The target is a DUF3870 domain-containing protein: MSDVRTVLVSGYSAAPKGTSMFEEFKHAGVVLEIDPATNVIVAVDATFVTQLARSFYSRLIVGYDVSNGMAPLERLISTAVHTPSREALIVATRAAVQRYFQIRDNRG

The starting binder is a nanobody, numbered sequentially along its chain: QVQLQESGGGLVQPGGSLRLSCAASGFTFNVLLMSWVRQAPGEGREWVSSIVVIDGSAYYADSVKGRFTIARDNVKNTLYLLMDSLKSDDTAVYYCARVENNGRWTTSWGQGTQVTVSS

Folding the sequences together gives this model.
């Protein structure tokens, strides 16, 4: 029996029409693996069409301690990611983190 | 090694004010933001406020907007949290955090200062 120490959460947003993300997925989806002992994002996957975009987003946000708030991280994403799907990814990421804190607070 | 030390906590009546300080010793060029995070007994850590170091942009949790102000004194290397209109729900240990990215995220935490709001 393996010890699972992390939590998996997801968030979704509508993908912008006229993008490859919309044509493939209809939604921006973000899945986060978070360590509840530290509140650190240990892994991310998302509805990227290209592996380069997926890898870049992972390098950008993995390791962030979400106890420091999402607004500063969203600013960093906004300065580093310049694609039509950027806002959808931000909204989906925020939703995933909000769900993480809801789960933590309900386990109380 | 970076050390963070909070001070300024105490007992205050509802509607009162406090100023928290976080003194940082040591310095790096890759500090992106500093934060205040609080933890009430039996609860998880709750983000309160952050300031982006390079331009001073401040961010607040909805629960404290309009009542709390974050500020940084670059000369003294000190972070402040000015807390006005305090409520019993603000009772918690308040931690200062320093967030860096040197190719990976690193967060340094202080030891905390107790704020108690009670009549």
């Amino acid at each position: 029996m393996s010890d699972v120490r992390t939590v998996l959460v997801s968030g979704y947003s509508a993908a912008p029409k006229g993008t490859s993300m919309f044509e493939e997925f209809k939604h921006a989806g973000v899945v986060l693996e978070i360590d509840p002992a530290t509140n650190v994002i240990v892994a991310v996957d998302a509805t990227f069409v290209t592996q380069l975009a997926r890898s870049f987003y992972s390098r950008l946000i993995v390791g962030y301690d979400v106890s420091n708030g999402m607004a500063p991280l969203e600013r960093l994403i906004s300065t580093a990611v310049h694609t039509p799907s950027r806002e959808a990814l931000i909204v989906a990421t925020r939703a995933a983190v909000q769900r993480y804190f809801q789960i933590r607070d309900n386990r109380g | 090694q970076v050390q963070l030390q909070e001070s300024g906590g105490g007992l205050v009546q509802p509607g009162g004010s406090l100023r928290l300080s976080c003194a940082a010793s040591g310095f790096t060029f890759n500090v992106l933001l500093m934060s205040w995070v609080r933890q009430a007994p039996g609860e998880g850590r709750e983000w309160v406020s952050s300031i982006v170091v390079i331009d001073g942009s401040a961010y607040y949790a909805d629960s404290v907007k309009g009542r709390f102000t974050i500020a940084r004194d670059n000369v003294k290397n000190t972070l402040y949290l000015l807390m006005d209109s305090l409520k019993s729900d603000d009772t918690a240990v308040y931690y200062c955090a320093r967030v860096e990215n040197n190719g990976r995220w690193t967060t340094s935490w202080g030891q905390g200062t107790q704020v108690t709001v009670s009549s």

All structures and binding effects here are model predictions, so experiments might show something different.

Would Leu33→Phe, in the binder's CDR1, hurt its grip on the target? No, it is predicted to improve it. Leucine rests against target Pro72, and phenylalanine keeps that contact while also reaching target Tyr64. The broader ring may help by covering more nonpolar surface. This candidate becomes the current lead.

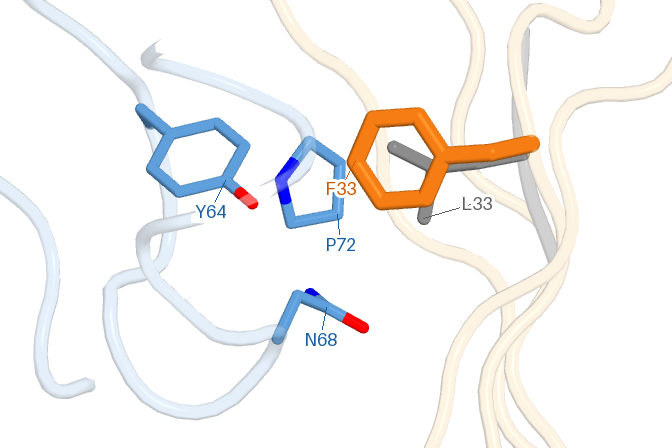
Leu33→Phe beside target Tyr64, Asn68 and Pro72, with the old side chain gray, the new one orange and target residues blue. Only one of the repeated predictions is pictured each time, with dashes for its possible hydrogen bonds; some don't hold up in repeat predictions, and the text doesn't count them.

Which way does affinity move with Ser50→Phe and Ser57→Asp, both in CDR2? Sharply downward, in the prediction. Phe50 adds target Ala71 to serine's contact with Pro72, and Asp57 turns a hydrogen bond to target Arg75 into a salt bridge. Both look attractive, but binder Phe33 loses target Tyr64, suggesting that the pair disturbs the fit nearby. Neither mutation is kept.

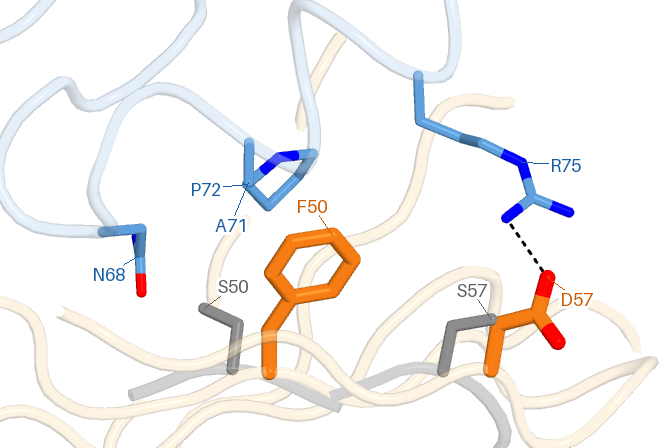
Ser50→Phe and Ser57→Asp near target Asn68, Ala71, Pro72 and Arg75.

Where does Phe33→Ala with Ser57→Met belong: stronger binder, weaker binder or no change? Stronger binder, as modelled. Ala33 gives up target Tyr64 but still touches Pro72, while Met57 loses the hydrogen bond to target Arg75 and finds no lasting partner. However, binder Leu32 now meets target Pro72, and binder Val52 meets target Ala71. Perhaps the small alanine lets its neighbours settle against this helix. Both mutations carry forward in the new lead.

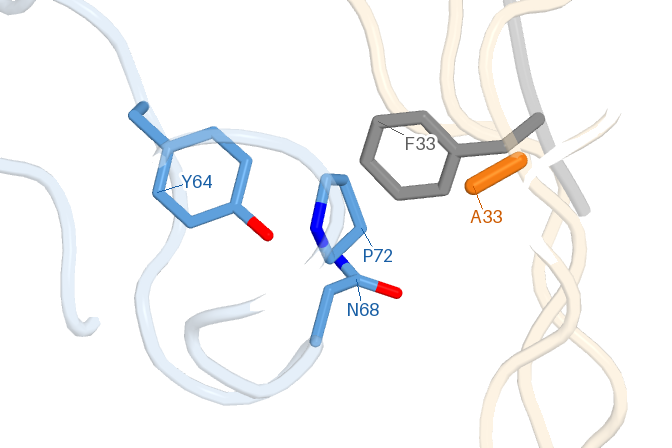
Phe33→Ala beside target Tyr64, Asn68 and Pro72.

Would a candidate with Ala33→Leu outcompete the current lead? No, it is predicted to lose badly. Leucine still touches target Pro72, but binder Leu32 loses that proline, and binder Val52 loses target Ala71 and Arg75. Alanine therefore matters in this lead, and it stays. Leucine may prop the surfaces apart, though size alone cannot explain this, since the larger phenylalanine beats it when the binder has Ser57.

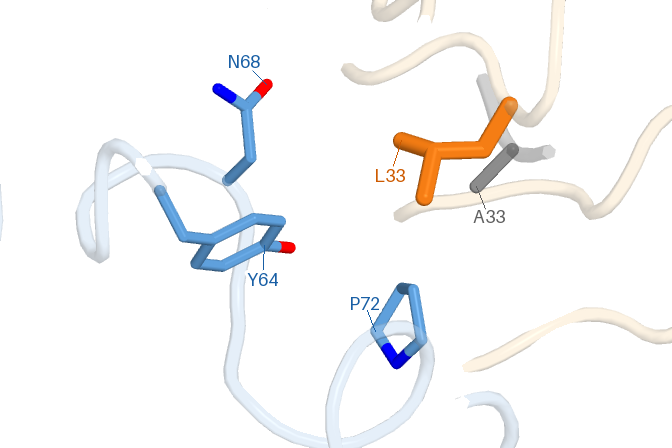
Ala33→Leu beside target Tyr64, Asn68 and Pro72.

Is Glu100→Arg, in CDR3, likely to strengthen binding? No, the prediction is neutral. Neither side chain holds a contact with the target, which may be why even reversing the charge matters so little. The lead keeps Glu100.

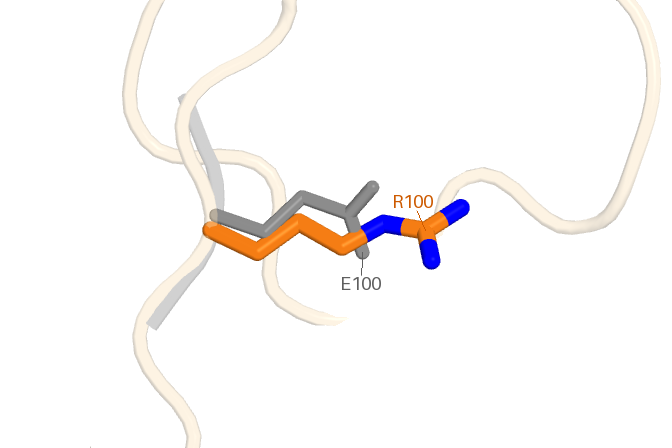
Glu100→Arg, with no target residue near enough to draw.

Suppose someone claims that Ala33→Phe with Thr107→Ile makes a better binder: do you agree? Disagree, as it is expected to bind far worse. In the lead, Ala33 touches target Pro72, and Thr107 in CDR3 hydrogen-bonds to target Asn68. Isoleucine lacks threonine's hydroxyl, but this candidate cannot be placed reliably on the target, so the cause is uncertain. The lead stands.

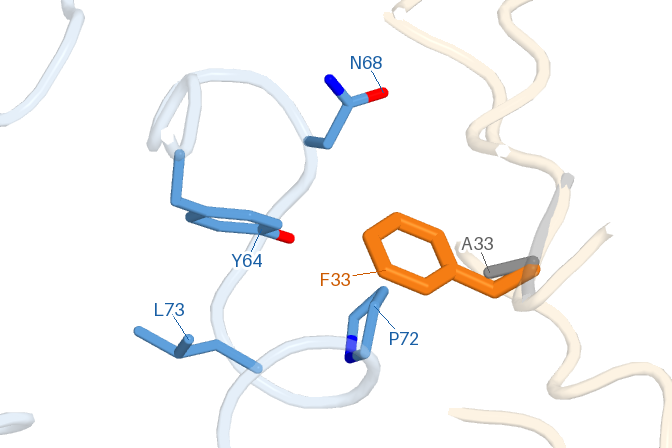
Ala33→Phe laid onto the earlier design's pose, near target Tyr64, Asn68, Pro72 and Leu73.

Would Asp55→Pro, in CDR2, loosen the binder's hold? No, predicted binding holds steady. Aspartate's salt bridge with target Arg75 gives way to a glancing contact, while binder Ile54 gains a backbone hydrogen bond to the same arginine. One interaction may offset the other, and the lead keeps Asp55.

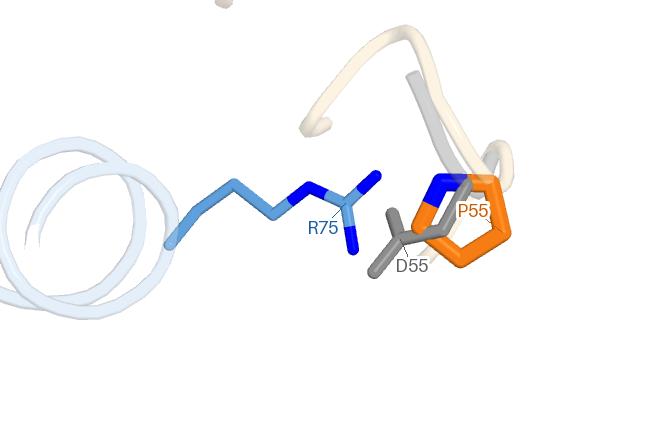
Asp55→Pro beside target Arg75.

In which direction do Trp105→Phe and Thr107→Arg, both in CDR3, move affinity? Far downward, by computation. Trp105 hydrogen-bonds to the backbone of target Leu60 and lies against Gly63, Tyr64, Leu73 and Leu76. Phenylalanine, whose ring has no hydrogen-bond donor, loses that bond and target Leu73 while picking up Ile61 and Val62. Arg107 trades the bond to target Asn68 for packing and a salt bridge with Asp65. The new contacts apparently fail to compensate, and the pair is dropped.

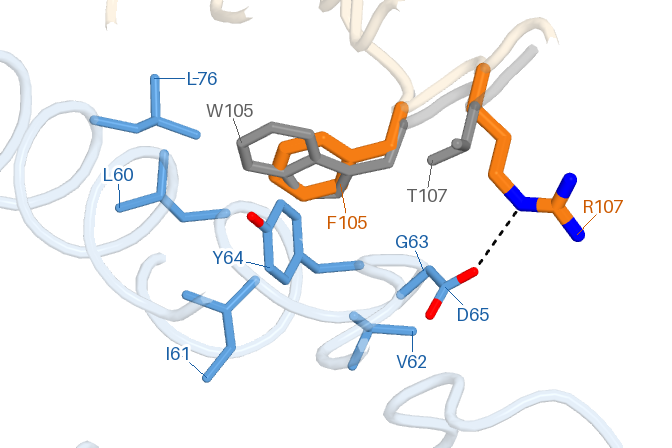
Trp105→Phe and Thr107→Arg with target Leu60 through Asp65, and Leu76.

How would you sort Trp105→Tyr with Thr107→Gln: stronger, weaker or unchanged? Weaker, according to the model. The hydrogen bonds to target Leu60 and Asn68 both survive, and binder Ile54 and Tyr59 gain contacts with target Leu76 and Arg75, respectively. Tyr105 does lose target Leu73, but the contacts offer no clear explanation. The lead is unchanged.

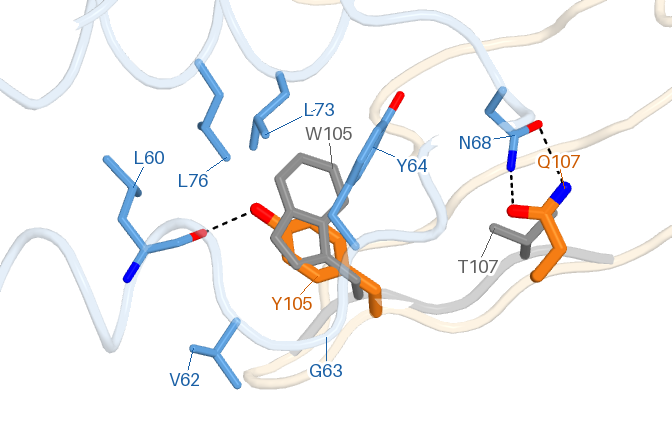
Trp105→Tyr and Thr107→Gln near target Leu60, Tyr64, Asn68, Leu73 and Leu76.

Could Asn101→Leu, in CDR3, beat the current lead for the target? Plausibly not, as the two are predicted to be evenly matched. Asparagine only grazes target Leu76, whereas leucine nestles against it. The nonpolar pairing makes chemical sense but brings no clear gain, so Asn101 stays.

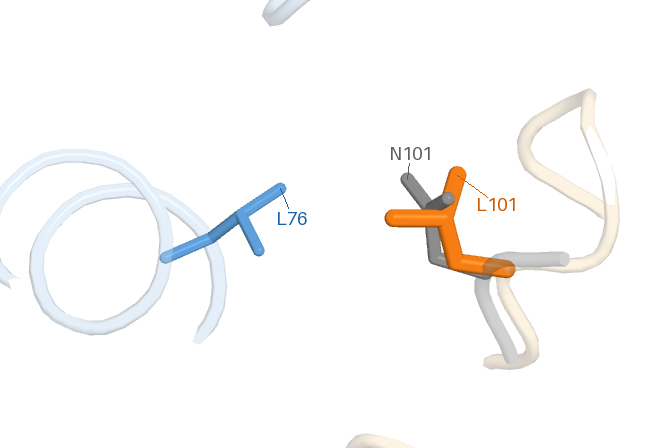
Asn101→Leu beside target Leu76.

Are Ser35→Asp in CDR1 and Ala97→Ile in CDR3 likely to tighten binding? No, they are predicted to weaken it greatly. Both small original residues just brush target Asn68. Added charge and bulk may be hard to accommodate there, although no trustworthy structure of the complex emerges to show it. Both are discarded.

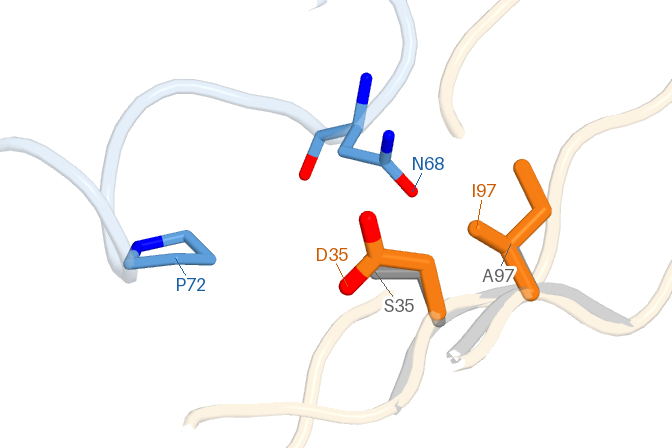
Ser35→Asp and Ala97→Ile laid onto the earlier design's pose, near target Asn68 and Pro72.

Would you accept the claim that Ser50→Val improves on the current lead? Reject it, because computed binding is about equal. In this lead, serine hydrogen-bonds to the backbone of target Asn68. Valine instead leans on target Pro72, and binder Val37 gains a contact with target Ser67. Packing seems to make up for the polar bond, and Ser50 remains.

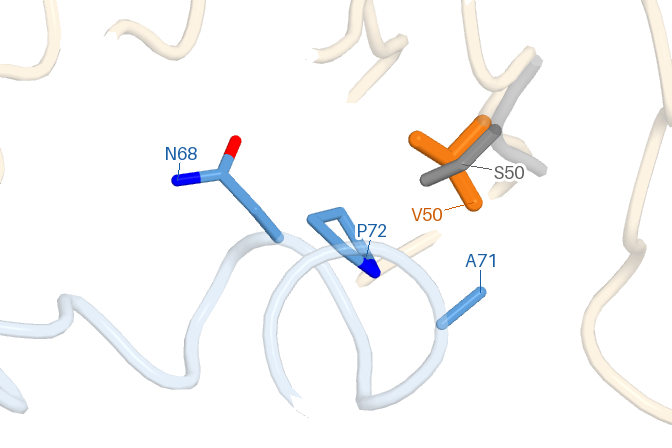
Ser50→Val near target Asn68, Ala71 and Pro72.

Would Trp105→Tyr with Thr107→Leu hurt the binder's grip? Yes, the predicted loss is large. The model finds no convincing bound arrangement, so the fate of tryptophan's contacts is unknown. The same tyrosine costs less alongside Gln107, which suggests that leucine's inability to hydrogen-bond to target Asn68 adds to the damage. The lead stays as it is.

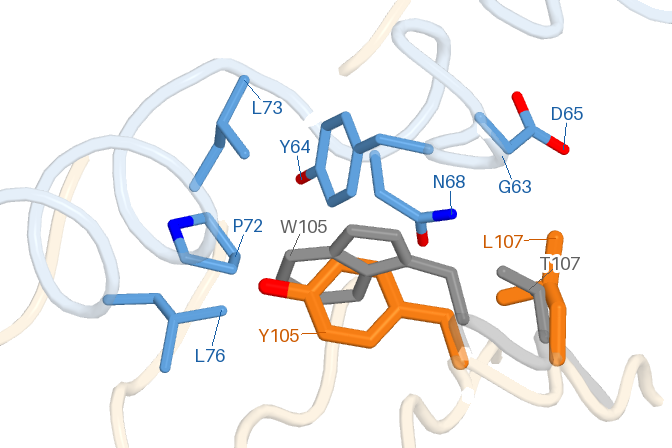
Trp105→Tyr and Thr107→Leu laid onto the earlier design's pose, near target Tyr64, Asp65, Asn68 and Leu73.

Where does affinity go with Trp105→Ile? Essentially nowhere, in the prediction. Isoleucine keeps target Gly63 and Tyr64 but loses Leu73, Leu76 and the bond to Leu60, and binder Thr107 lets go of target Asn68. Meanwhile, binder Leu32 shifts from target Pro72 to Leu76, and binder Val99 reaches target Tyr64. This repacking may cover the losses. The lead retains Trp105.

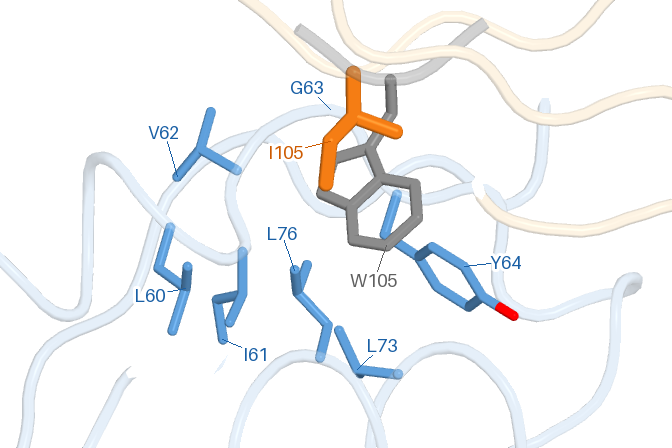
Trp105→Ile with target Leu60 through Tyr64, Leu73 and Leu76.

Which bin suits Thr107→Gln alone: stronger, weaker or no change? No change is predicted. The longer polar side chain leaves target Asn68 to lie against Asp65 and hydrogen-bond to its backbone. Binder Ser35 and Trp109 take up contacts with target Asn68, while binder Val52 loses target Ala71. The earlier decline with Tyr105 and Gln107 thus probably comes from the tyrosine or the combination. Thr107 stays.

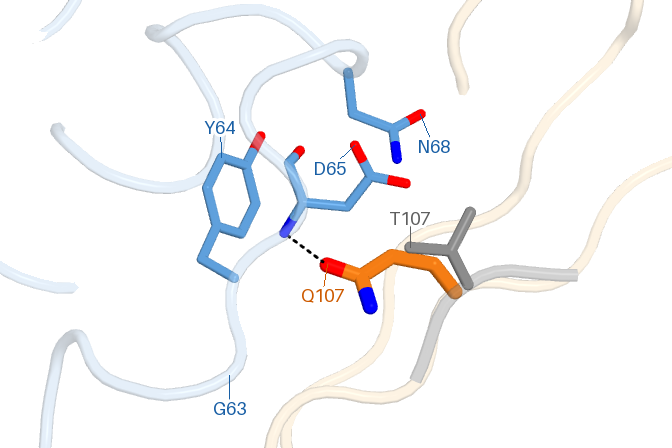
Thr107→Gln near target Gly63, Tyr64, Asp65 and Asn68.

Would Val52→Asp with Tyr59→Phe, both in CDR2, outcompete the current lead? Probably not, since their modelled binding is similar. Val52 touches target Ala71, Pro72 and Arg75, whereas aspartate keeps only the arginine and adds a salt bridge to it. Phe59 meets target Ala71 just as tyrosine does. Target Pro72 loses binder Leu32 but gains binder Val99 and Trp105. The exchanges appear to balance, and neither mutation is adopted.

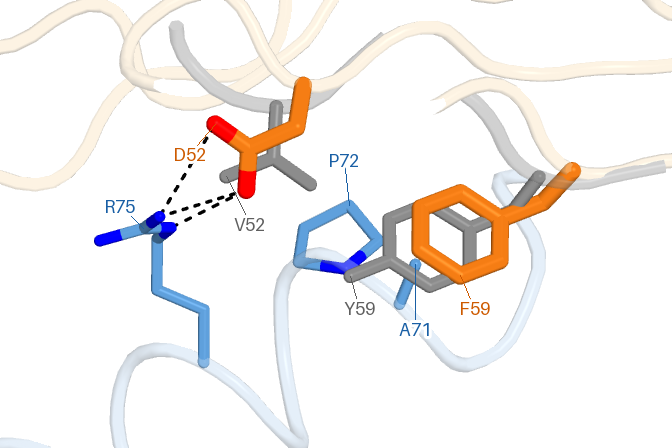
Val52→Asp and Tyr59→Phe beside target Ala71, Pro72 and Arg75.

Is Ala33→Tyr with Trp105→Ile likely to strengthen binding? No, it is expected to weaken it severely, and the complex is too uncertain to read new contacts from. Because Ile105 alone is tolerated, suspicion falls on tyrosine replacing the small residue against target Pro72, either by itself or together with the isoleucine. The lead holds.

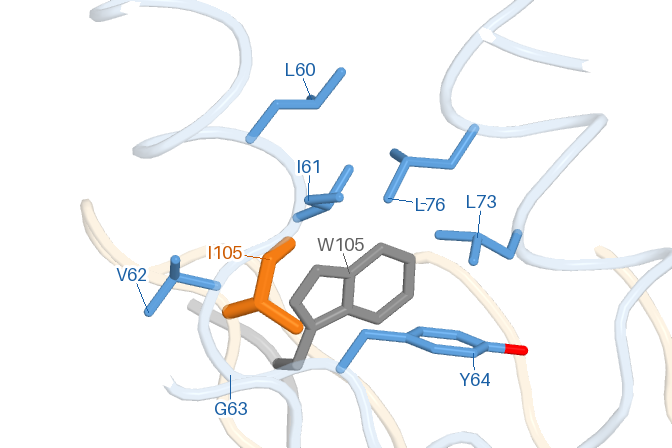
Trp105→Ile among target Leu60 through Tyr64, Leu73 and Leu76.

Do you agree that Ser35→Tyr with Trp105→Val makes a better binder? Disagree, for it is predicted to bind much worse. A large ring replaces the serine skimming target Asn68, and valine lacks tryptophan's reach and its donor for target Leu60. Either could matter, but with no dependable placement on the target, the effects cannot be separated. Neither is kept.

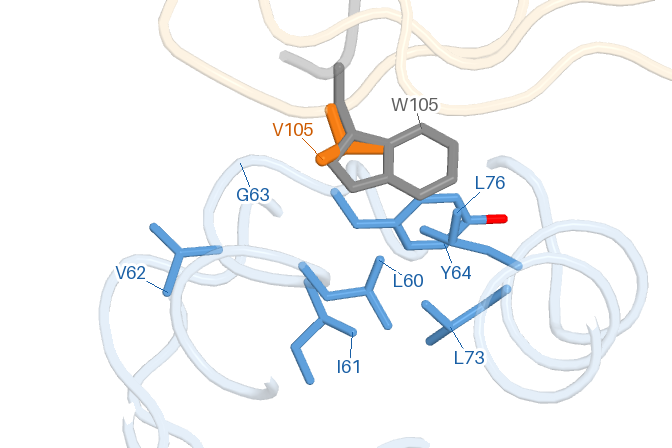
Trp105→Val among target Leu60 through Tyr64, Leu73 and Leu76.

Would Ser35→Arg hurt the binder's hold on the target? Yes, predicted binding falls steeply. Serine makes only light contact with target Asn68, yet with arginine the model cannot settle on a binding position. Candidates carrying aspartate or tyrosine here fare similarly, so limited room is a plausible common cause. Ser35 stays.

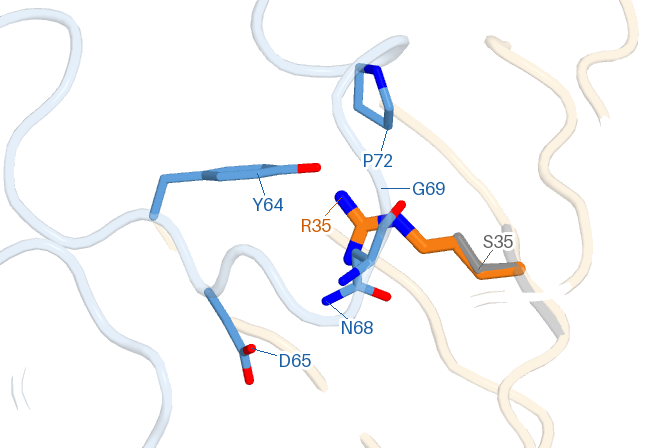
Ser35→Arg laid onto the earlier design's pose, near target Tyr64, Asp65, Asn68, Gly69 and Pro72.

The best design overall differs from the start by Leu33→Ala and Ser57→Met: QVQLQESGGGLVQPGGSLRLSCAASGFTFNVLAMSWVRQAPGEGREWVSSIVVIDGMAYYADSVKGRFTIARDNVKNTLYLLMDSLKSDDTAVYYCARVENNGRWTTSWGQGTQVTVSS

It is predicted to bind far better than the starting nanobody, with moderate confidence in the modelled interface.

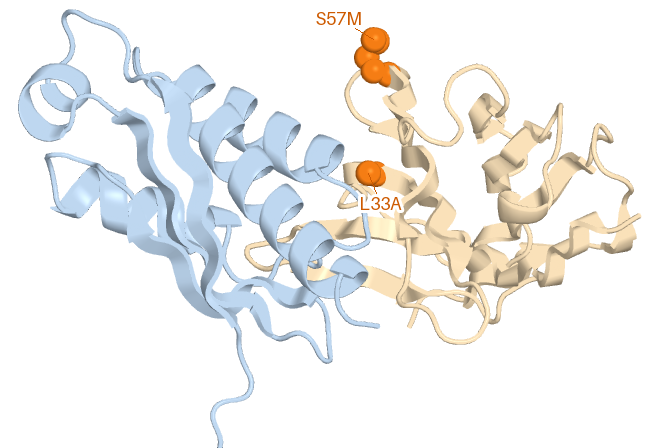
The final complex, with the target pale blue, the binder pale orange and the side chains changed by Leu33→Ala and Ser57→Met as orange spheres.

What, then, does this target want? The predictions favor close nonpolar packing on its helix at Ala71 and Pro72, supplied by binder Leu32, a small Ala33, Val52 and an aromatic ring at position 59. Target Arg75 pairs with binder Asp55, although a backbone hydrogen bond seems able to substitute. At the target's Asn68 loop, binder Trp47 and Val99 provide packing, while Trp47, Ser50 and Thr107 provide hydrogen bonds. Here the predictions favor a small serine at binder position 35, a compact serine or valine at 50, and a neutral polar threonine or glutamine at 107. Binder Trp105 spans the target patch of Leu60, Gly63, Tyr64, Leu73 and Leu76, and isoleucine is the only replacement tried that holds level.

The predictions argue against restoring leucine at binder position 33 or placing arginine at 35. Less directly, because the evidence comes from paired mutations, they discourage rings in place of Ala33 or Ser50, other larger residues at 35, smaller rings at 105, and nonpolar or positively charged residues at 107. An added contact or salt bridge does not by itself improve predicted binding, so judge each mutation also by what its neighbours gain or lose.